The starting design is a 66-residue minibinder that lays a strand, a loop and a helix against a helical face of its target, an HTH MarR-type domain-containing protein from Pasteurellaceae.

Target sequence: MNNQNPPQYLIWQLKNLTLNLNKALDQRLQQEGLTLSQARVMLLLFAENGQSQSRLLKQLQIESSSMTKIIDLLERKHLVIRKDNPRDARRKNIFLTKQGQHKEAFIRQLLQQFEADWLSPLSSAEIRQLQDLLQKIQPEPN

Starting design: MLTTEFNFPGFRVRVEMSGPDGNLEAKLTISPTDEPGDFTPEEIRQYAREAFEFTYREYVRRYLRR

The two are predicted to dock like this:
């Protein structure tokens, strides 16, 4: 018997979906020389360049040591640089380089293509309904 | 048919691809945008090439899979 056990609760269905999507997306991002974690940091910087490492950390809700490693790797790839905070030289702000800025178009197109493929079994109305349902079941607004 | 569009500061690259393996047709268009940009002509050419290669990989994956 080669069938997986059906999920019994929605929390496990959502967890498994997320893990599968993250794995698939990470594999696709490797074509752009990035991991999913690296792309997530870059996406935050595309939205607001020059953020502190602590601000990025809060938005991603990951361990501090993991954030440092991601930023180190992005810096080694010449996609970001650290600059001293003008009001506190002990703190560093993270800026996209010109090479990092060029990656935005490719990361966004990759995400668009990935999502279109993933959601292709659904109609536009079903996608809107899914978005509404996901919003309704959020456990606690912040 | 696959169409992609890459927006950079100052210019846009649009790639259109269609056709079977061995007779692929492609159109690449580079156009200016209203947004200011600081990319050199050499960088624009490089990024257009990268946009084409990205689109080709996507086209093969979607339409030319065995």
């Amino acid at each position: 018997m080669n069938n997986q056990n059906p999920p019994q609760y929605l929390i496990w269905q959502l967890k498994n979906l997320t893990l599968n999507l993250n794995k698939a997306l990470d594999q696709r991002l490797q074509q752009e020389g990035l991991t999913l974690s690296q792309a997530r940091v870059m996406l935050l910087l595309f939205a607001e360049n020059g953020q502190s490492q602590s601000r990025l950390l809060k938005q991603l809700q990951i361990e501090s040591s993991s954030m440092t490693k991601i930023i180190d790797l992005l810096e080694r790839k010449h996609l970001v640089i650290r600059k001293d905070n003008p009001r506190d030289a002990r703190r560093k702000n993270i800026f996209l380089t010109k090479q990092g800025q060029h990656k935005e178009a490719f990361i966004r197109q990759l995400l668009q293509q990935f999502e279109a493929d993933w959601l292709s079994p659904l109609s536009s109305a079903e996608i809107r309904q899914l978005q509404d349902l996901l919003q309704k079941i959020q456990p606690e607004p912040n | 048919m696959l169409t992609t569009e890459f927006n950079f500061p100052g210019f846009r690259v649009r790639v259109e691809m269609s056709g079977p393996d061995g007779n692929l047709e492609a159109k690449l268009t580079i156009s200016p945008t209203d947004e200011p940009g600081d990319f050199t002509p050499e960088e624009i050419r490089q990024y257009a090439r990268e946009a084409f290669e990205f689109t080709y990989r996507e086209y093969v994956r979607r339409y030319l899979r065995r």

The binder's Phe6, Phe8, Tyr47 and Phe54 cover the stretch from the target's His102 to Leu110, flanked by charged contacts with the target's Lys98 on one side and Arg28 and Asp117 on the other. All structures and binding effects here come from computer prediction, not laboratory measurement. Substitutions are always in the binder, and each design is made from and compared with the best so far, called the reference.

Would Phe8 to Lys with Glu43 to Trp hurt how this binder sticks? Phe8, on the first strand, rests on the target's Ala105 and Phe106, while Glu43, in the helix, forms a salt bridge with its Lys98.

Yes, it is predicted to hurt badly, and no reliable bound arrangement emerges. Putting a charge on a nonpolar patch and removing a charge pair could each be responsible.

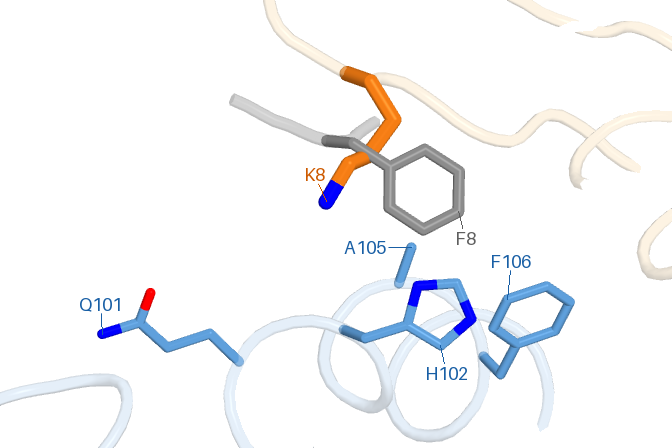
Phe8 to Lys beside Gln101, His102, Ala105 and Phe106, with the old side chain gray, the new one orange and target residues blue. Here and below, any dashes link polar atoms that lie close in one sampled model; only those that persist from model to model count as bonds in the text.

Does the binder attach better after Phe6 to Gln and Asn7 to Asp? On the strand, Phe6 lies against the target's Ala105, Phe106 and Gln109, and Asn7 only grazes Ala105.

No, it is predicted to attach far less well, and its placement becomes uncertain. Losing the well-packed ring seems the likelier cause, though the substitutions are not tested separately.

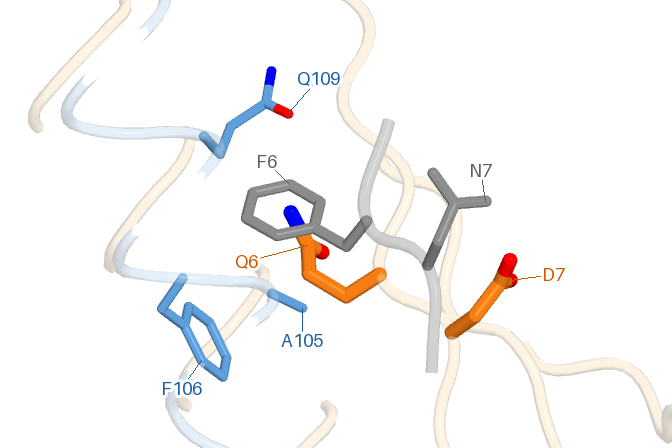
Phe6 to Gln and Asn7 to Asp, with the target's Ala105, Phe106 and Gln109.

How does Glu43 to Gln rate: better binder, worse binder, or equivalent? It alters only the helix residue that pairs with the target's Lys98.

Worse, by prediction, with no dependable docking position. Glutamine keeps roughly the shape of glutamate but lacks its charge, which suggests that attraction to Lys98 matters.

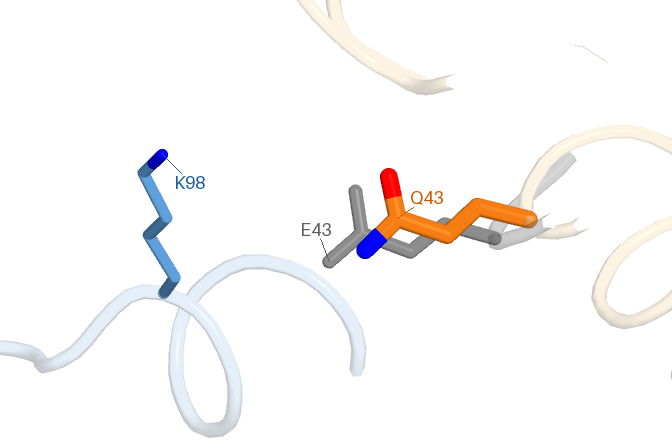
Glu43 to Gln near the target's Lys98.

Would Glu43 to Tyr with Glu50 to Tyr weaken binding? Glu43 pairs with the target's Lys98, and Glu50, further along the helix, hydrogen-bonds to its His102 and leans on Phe106.

Yes, weaker binding is expected, and the complex is poorly defined. Losing the charge at position 43 may be explanation enough, so this says little about Tyr50.

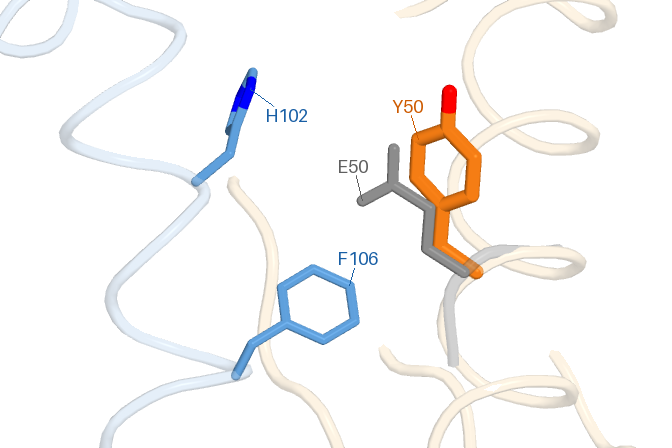
Glu50 to Tyr beside the target's His102 and Phe106.

Is attachment stronger after Phe8 to Leu and Glu50 to Tyr? Both original residues touch the target's Phe106, with Phe8 also reaching Ala105 and Glu50 bonding to His102.

No, it is predicted to be much weaker, with no clear binding mode. Leucine is nonpolar but may not replace a broad aromatic face. Tyr50 could equally be contributing.

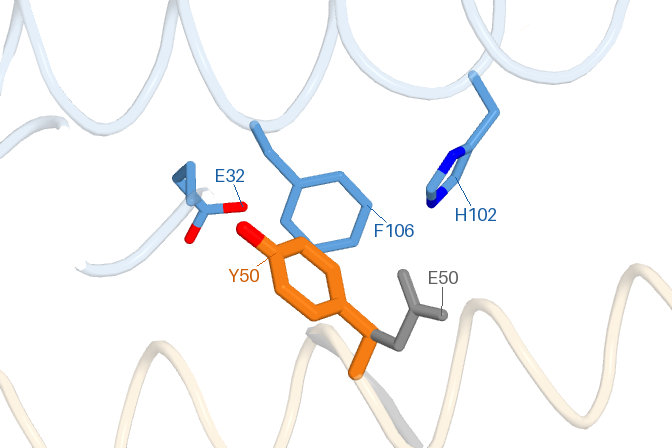
Glu50 to Tyr, overlaid on the earlier design's pose, with the target's Glu32, His102 and Phe106.

Is Glu58 to Ser better, worse, or equivalent? This helix glutamate forms a salt bridge with the target's Arg28 and packs against Gln113, but sits near the like-charged Asp117.

About equivalent in predicted binding, so the starting design remains the reference. Ser58 hydrogen-bonds to Gln113, and the binder's Phe54 gains contact with the target's Glu32. However, the binder's Arg61 loses its salt bridge to Asp117, and Arg62 loses a hydrogen bond to Gln113. Gains and losses plausibly cancel.

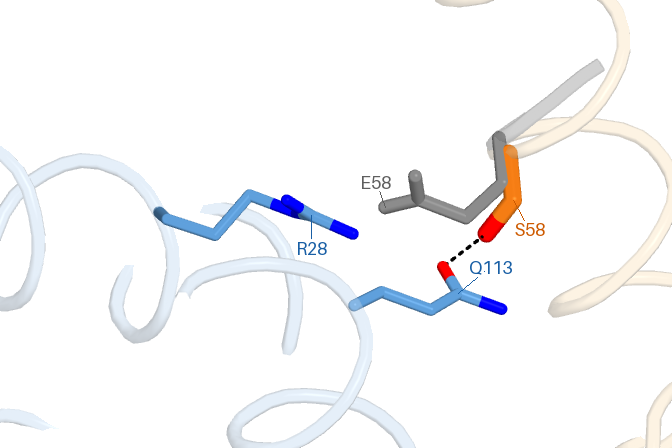
Glu58 to Ser with the target's Arg28 and Gln113.

Would Tyr47 to Lys with Phe54 to Leu loosen the binder's hold? In the helix, Tyr47 rests on the target's His102, and Phe54 on its Phe106, Gln109 and Leu110.

Yes, the predicted loss is large, and the binder cannot be placed with confidence. Removing both rings probably strips away much of the helix's packing surface, though their shares are unknown.

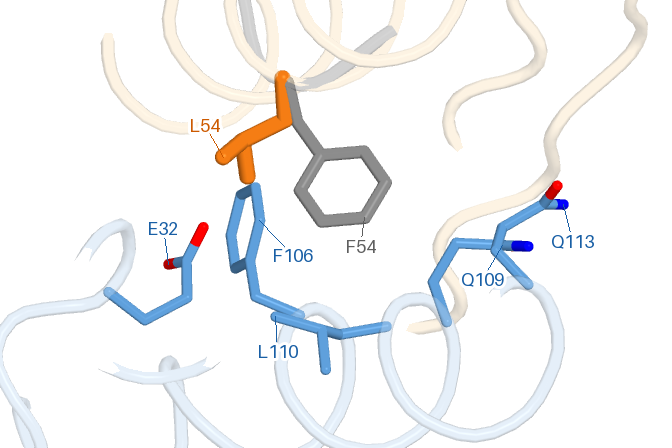
Phe54 to Leu, overlaid on the earlier design's pose, with the target's Glu32, Phe106, Gln109, Leu110 and Gln113.

Can you say whether Ala51 to Val and Arg61 to Ser improve attachment? Helix residue Ala51 just brushes the target's Phe106, while Arg61 pairs with its Asp117 and lies near the like-charged Arg28.

They are predicted to make it far worse, leaving no trustworthy arrangement. Branched valine may crowd the packing or destabilize the helix, and serine gives up the long charged side chain. Either could matter.

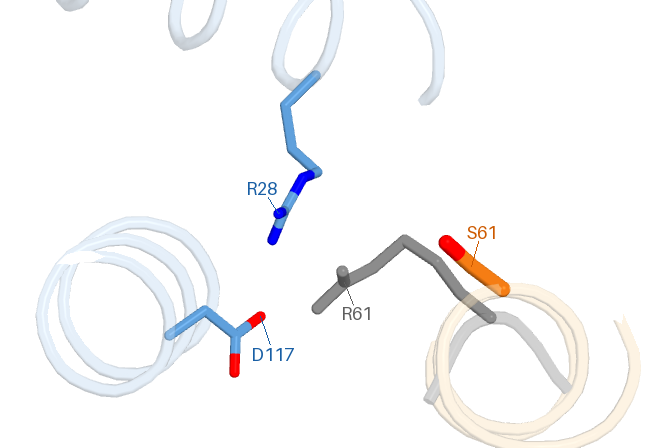
Arg61 to Ser with the target's Arg28 and Asp117.

What does Phe39 to Asp give: a better binder, a worse one, or an equivalent? This loop phenylalanine lies against the target's Lys98.

A far better binder by prediction, and it becomes the reference. Asp39 forms a salt bridge with Lys98 and both hydrogen-bonds to and packs against the target's His102. The binder's Pro9 also settles onto His102, while Glu50 loses its bond there. A carboxylate probably suits this basic, polar spot better than a ring that can offer little beyond packing.

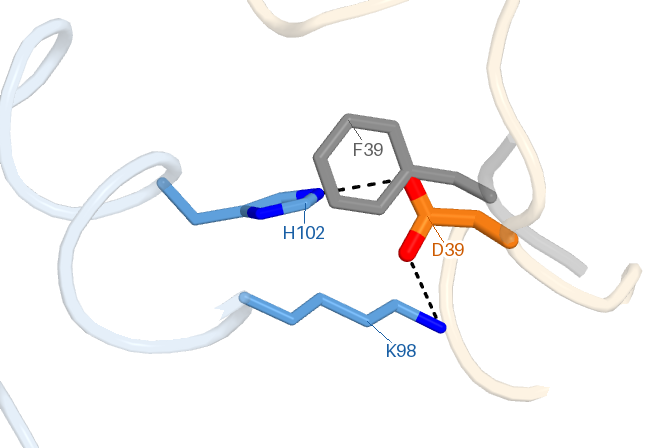
Phe39 to Asp with the target's Lys98 and His102.

Would Glu50 to Lys with Glu58 to Gln hurt binding? Glu50 now only packs on the target's Phe106. Glu58 still pairs with its Arg28, touches Gln113 and sits near Asp117.

No, it should help, according to the prediction, and both substitutions join Asp39 in the reference. Lys50 keeps the Phe106 contact, while Gln58 stays against Gln113 and hydrogen-bonds to Asp117. The binder's Tyr47 gains Phe106, and Arg61 packs on Arg28 but loses its bridge to Asp117. Turning repulsion into a hydrogen bond may help, but removing the charge with serine made little difference, and Lys50 may share the credit.

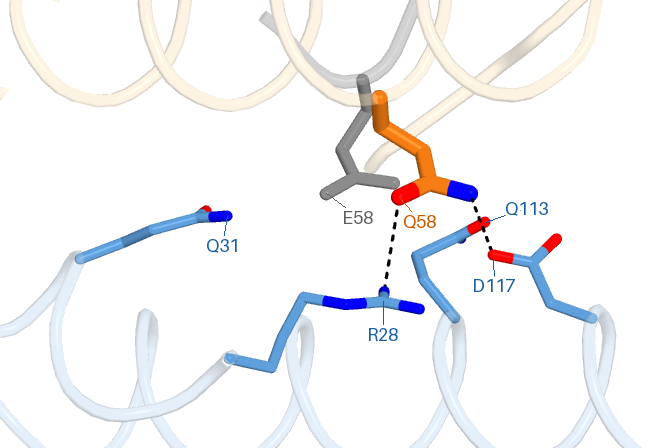
Glu58 to Gln with the target's Arg28, Gln31, Gln113 and Asp117.

Does the binder hold on better after Thr4 to Tyr and Arg61 to Phe? Strand residue Thr4 touches the target's Gln109, and Arg61 lies against its Arg28 despite their shared charge.

No, it is predicted to hold less well. Tyr4 packs on Gln109 and Gln113 and hydrogen-bonds to the latter, but Phe61 hardly reaches Arg28. The binder's Gln58 loses Gln113 and Asp117, and Tyr47 loses Phe106, although Phe54 gains Glu32 and Phe106. The losses along the helix may outweigh the gains.

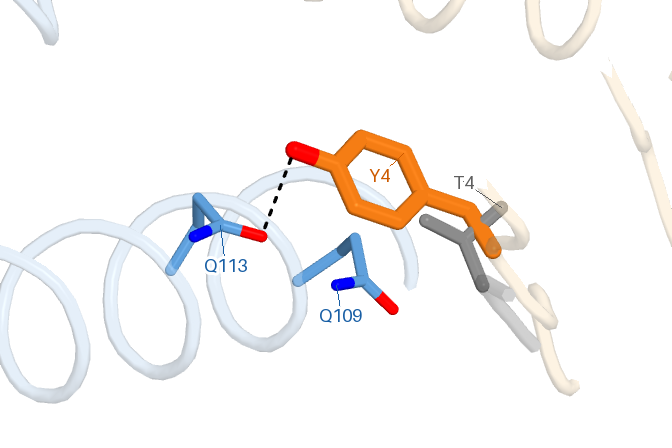
Thr4 to Tyr with the target's Gln109 and Gln113.

Are Leu2 to Thr and Asn7 to Tyr together better, worse, or equivalent? These strand residues only skim the target, Leu2 at Gln113 and Asn7 at Ala105.

Worse, as modelled. Thr2 makes no lasting contact and Tyr7 still only skims Ala105. The binder's Phe54 gains the target's Glu32 and Phe106, but Tyr47 leaves Phe106, and the hydrogen bonds from Gln58 to Asp117 and Arg62 to Gln113 disappear. The substituted residues' own contacts do not explain these shifts.

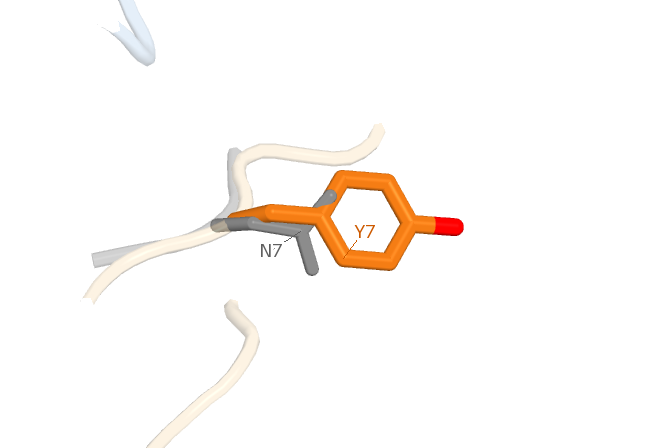
Asn7 to Tyr, with no target residue near enough to draw.

Would Thr4 to Leu with Lys50 to His impair binding? Thr4 rests on the target's Gln109, and Lys50 on its Phe106.

No, binding is predicted to improve, and the reference takes on both substitutions. Leu4 spans Gln109 and Gln113, while His50 keeps Phe106 and adds a hydrogen bond to the target's Glu32. Leucine plausibly covers the glutamines' methylene groups, and histidine combines a packing ring with a polar edge. Neither can be credited alone.

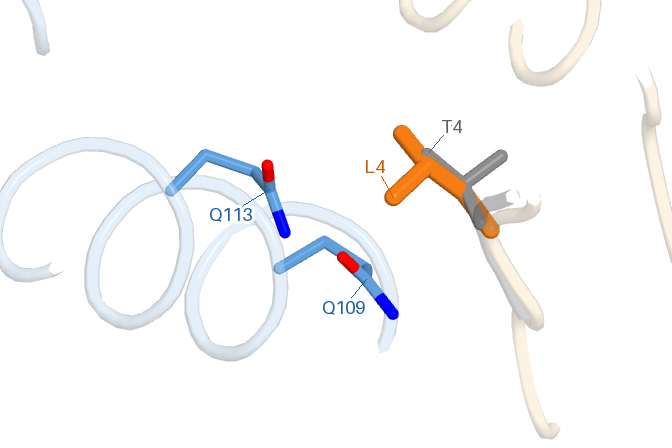
Thr4 to Leu with the target's Gln109 and Gln113.

Is attachment better after Glu5 to Leu and Phe54 to Tyr? Glu5 hydrogen-bonds through its strand backbone to the target's Gln109, and Phe54 now sits against Glu32, Gln109 and Leu110.

No, the prediction is far worse. Leu5 keeps the backbone bond, and Tyr54 keeps its packing while bonding to the backbone of Leu110. Yet the binder's Gln58 loses Gln113 and Asp117, and Arg61 trades Arg28 for a bridge to Asp117. The added hydroxyl may nudge the helix out of place.

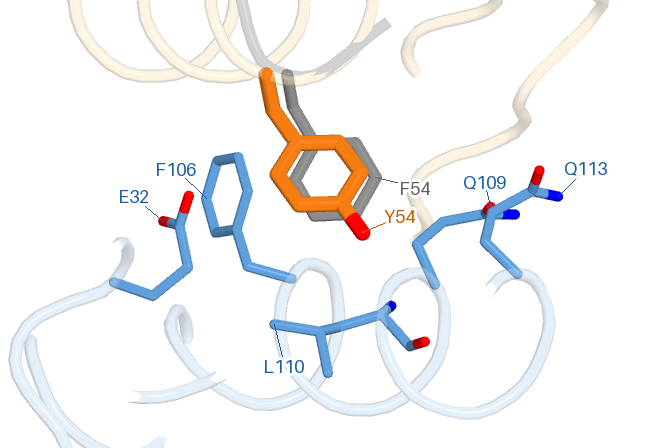
Phe54 to Tyr among the target's Glu32, Phe106, Gln109, Leu110 and Gln113.

How do Leu4 to Glu and Pro9 to Ser compare: better, worse, or equivalent? Leu4 covers the target's Gln109 and Gln113, and Pro9, in a loop, rests on its His102.

Much worse in predicted binding. Glu4 hydrogen-bonds to both glutamines, but Ser9 has no steady contact. The binder also loses Glu5's backbone bond to Gln109, Gln58's bond to Asp117 and Arg61's packing on Arg28. The new polar bonds apparently cannot make up for what is lost.

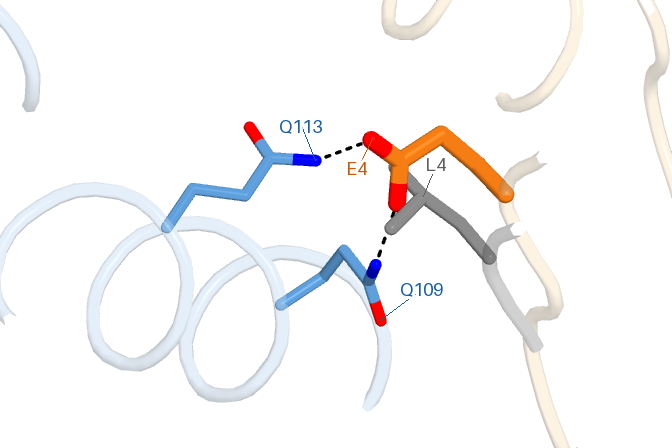
Leu4 to Glu with the target's Gln109 and Gln113.

Would Pro9 to Met alone hurt binding? It replaces the loop residue lying against the target's His102.

Yes, a large loss is predicted, and the binder's position becomes doubtful. Since neither this design nor the one containing Ser9 fares well, proline's compact, rigid ring may be shaping the loop as well as touching the target.

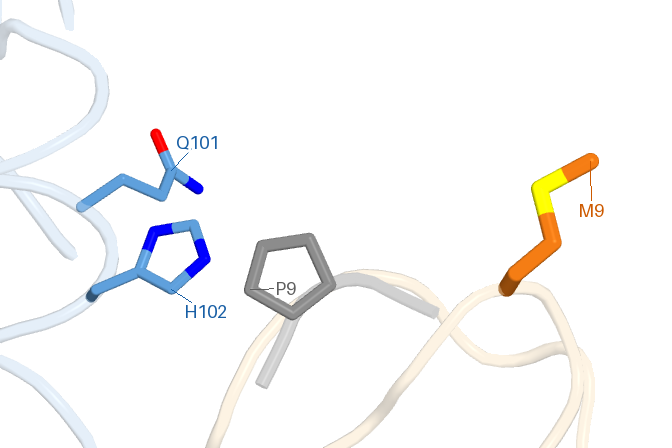
Pro9 to Met, overlaid on the earlier design's pose, with the target's Gln101 and His102.

Does Phe54 to Tyr by itself make the binder attach better? The original ring contacts the target's Glu32, Gln109 and Leu110.

No, predicted attachment is far weaker. Tyr54 keeps Gln109 and Leu110 and again bonds to the Leu110 backbone, but no longer packs on Glu32. This substitution could therefore account for the earlier loss alongside Leu5. The site seems to fit phenylalanine closely, and the hydroxyl may cost more to accommodate than its bond repays.

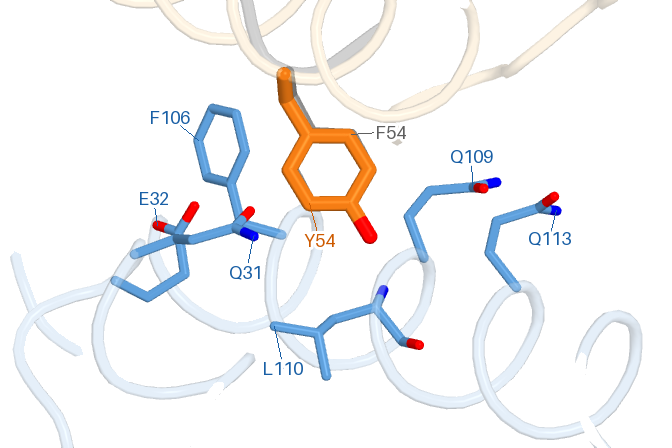
Phe54 to Tyr among the target's Gln31, Glu32, Phe106, Gln109, Leu110 and Gln113.

Do Phe6 to Tyr and Arg62 to Glu yield a better, worse, or equivalent binder? Phe6 lies on the target's Ala105, Phe106 and Gln109. Helix residue Arg62 hydrogen-bonds to its Gln113 and pairs with Asp117.

A far worse one, by prediction. Tyr6 keeps the same partners, whereas Glu62 loses both bonds and brings a negative charge close to Asp117. The binder's Leu4 also leaves Gln113, though Gln58 gains a bond to it and Phe54 gains Phe106. Charge reversal is the likelier cause, but Tyr6 is not tested alone.

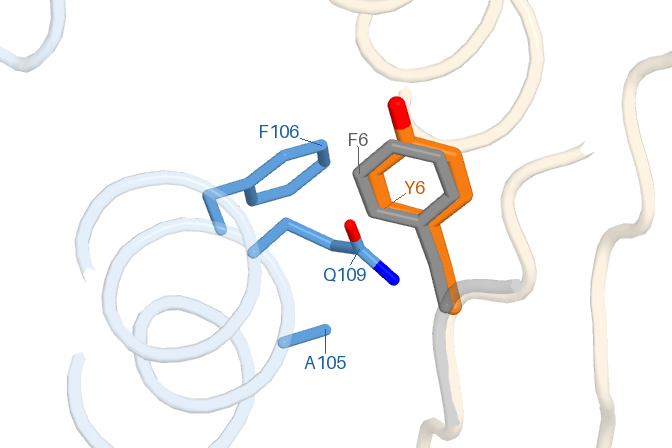
Phe6 to Tyr with the target's Ala105, Phe106 and Gln109.

The best design overall carries Thr4 to Leu, Phe39 to Asp, Glu50 to His and Glu58 to Gln. It is predicted to bind far better than the start, with a confidently modelled interface.

Final design: MLTLEFNFPGFRVRVEMSGPDGNLEAKLTISPTDEPGDDTPEEIRQYARHAFEFTYRQYVRRYLRR

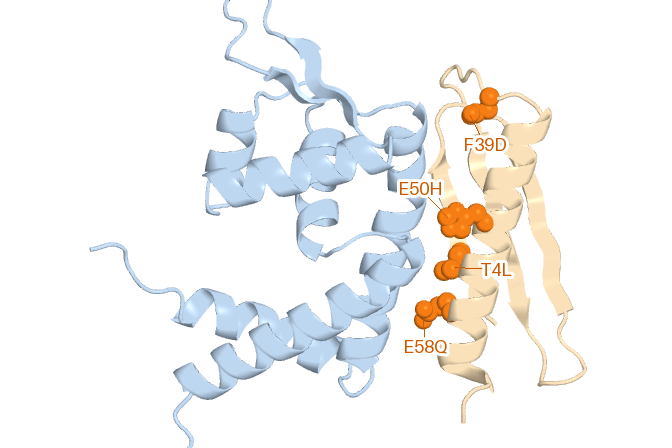
The whole final complex, with the target pale blue, the binder pale orange and side chains that differ from the start as orange spheres.

Against this target, the predictions favor an aromatic center with matched polar edges. The binder's Phe6 and Phe8 cover the target's Ala105 and Phe106, Tyr47 and a rigid Pro9 meet His102, and Phe54 fits against Glu32, Gln109 and Leu110. At the target's Lys98, they favor acidic side chains: Asp39 and Glu43, supported by Asp38. Near its Gln113 and Asp117, the favored combination is a neutral, hydrogen-bonding Gln58 and a positive Arg62, with Arg61 lying against Arg28. Nonpolar Leu4 over the target's glutamines and His50 between its Glu32 and Phe106 are favored as a pair.

The clearest things to avoid, as predicted from single substitutions, are neutralizing Glu43, putting methionine in place of Pro9 and adding a hydroxyl to Phe54. Paired substitutions also argue against removing the central rings or placing an acid at position 62. An extra hydrogen bond is no guarantee of better predicted binding, especially when packing is lost with it.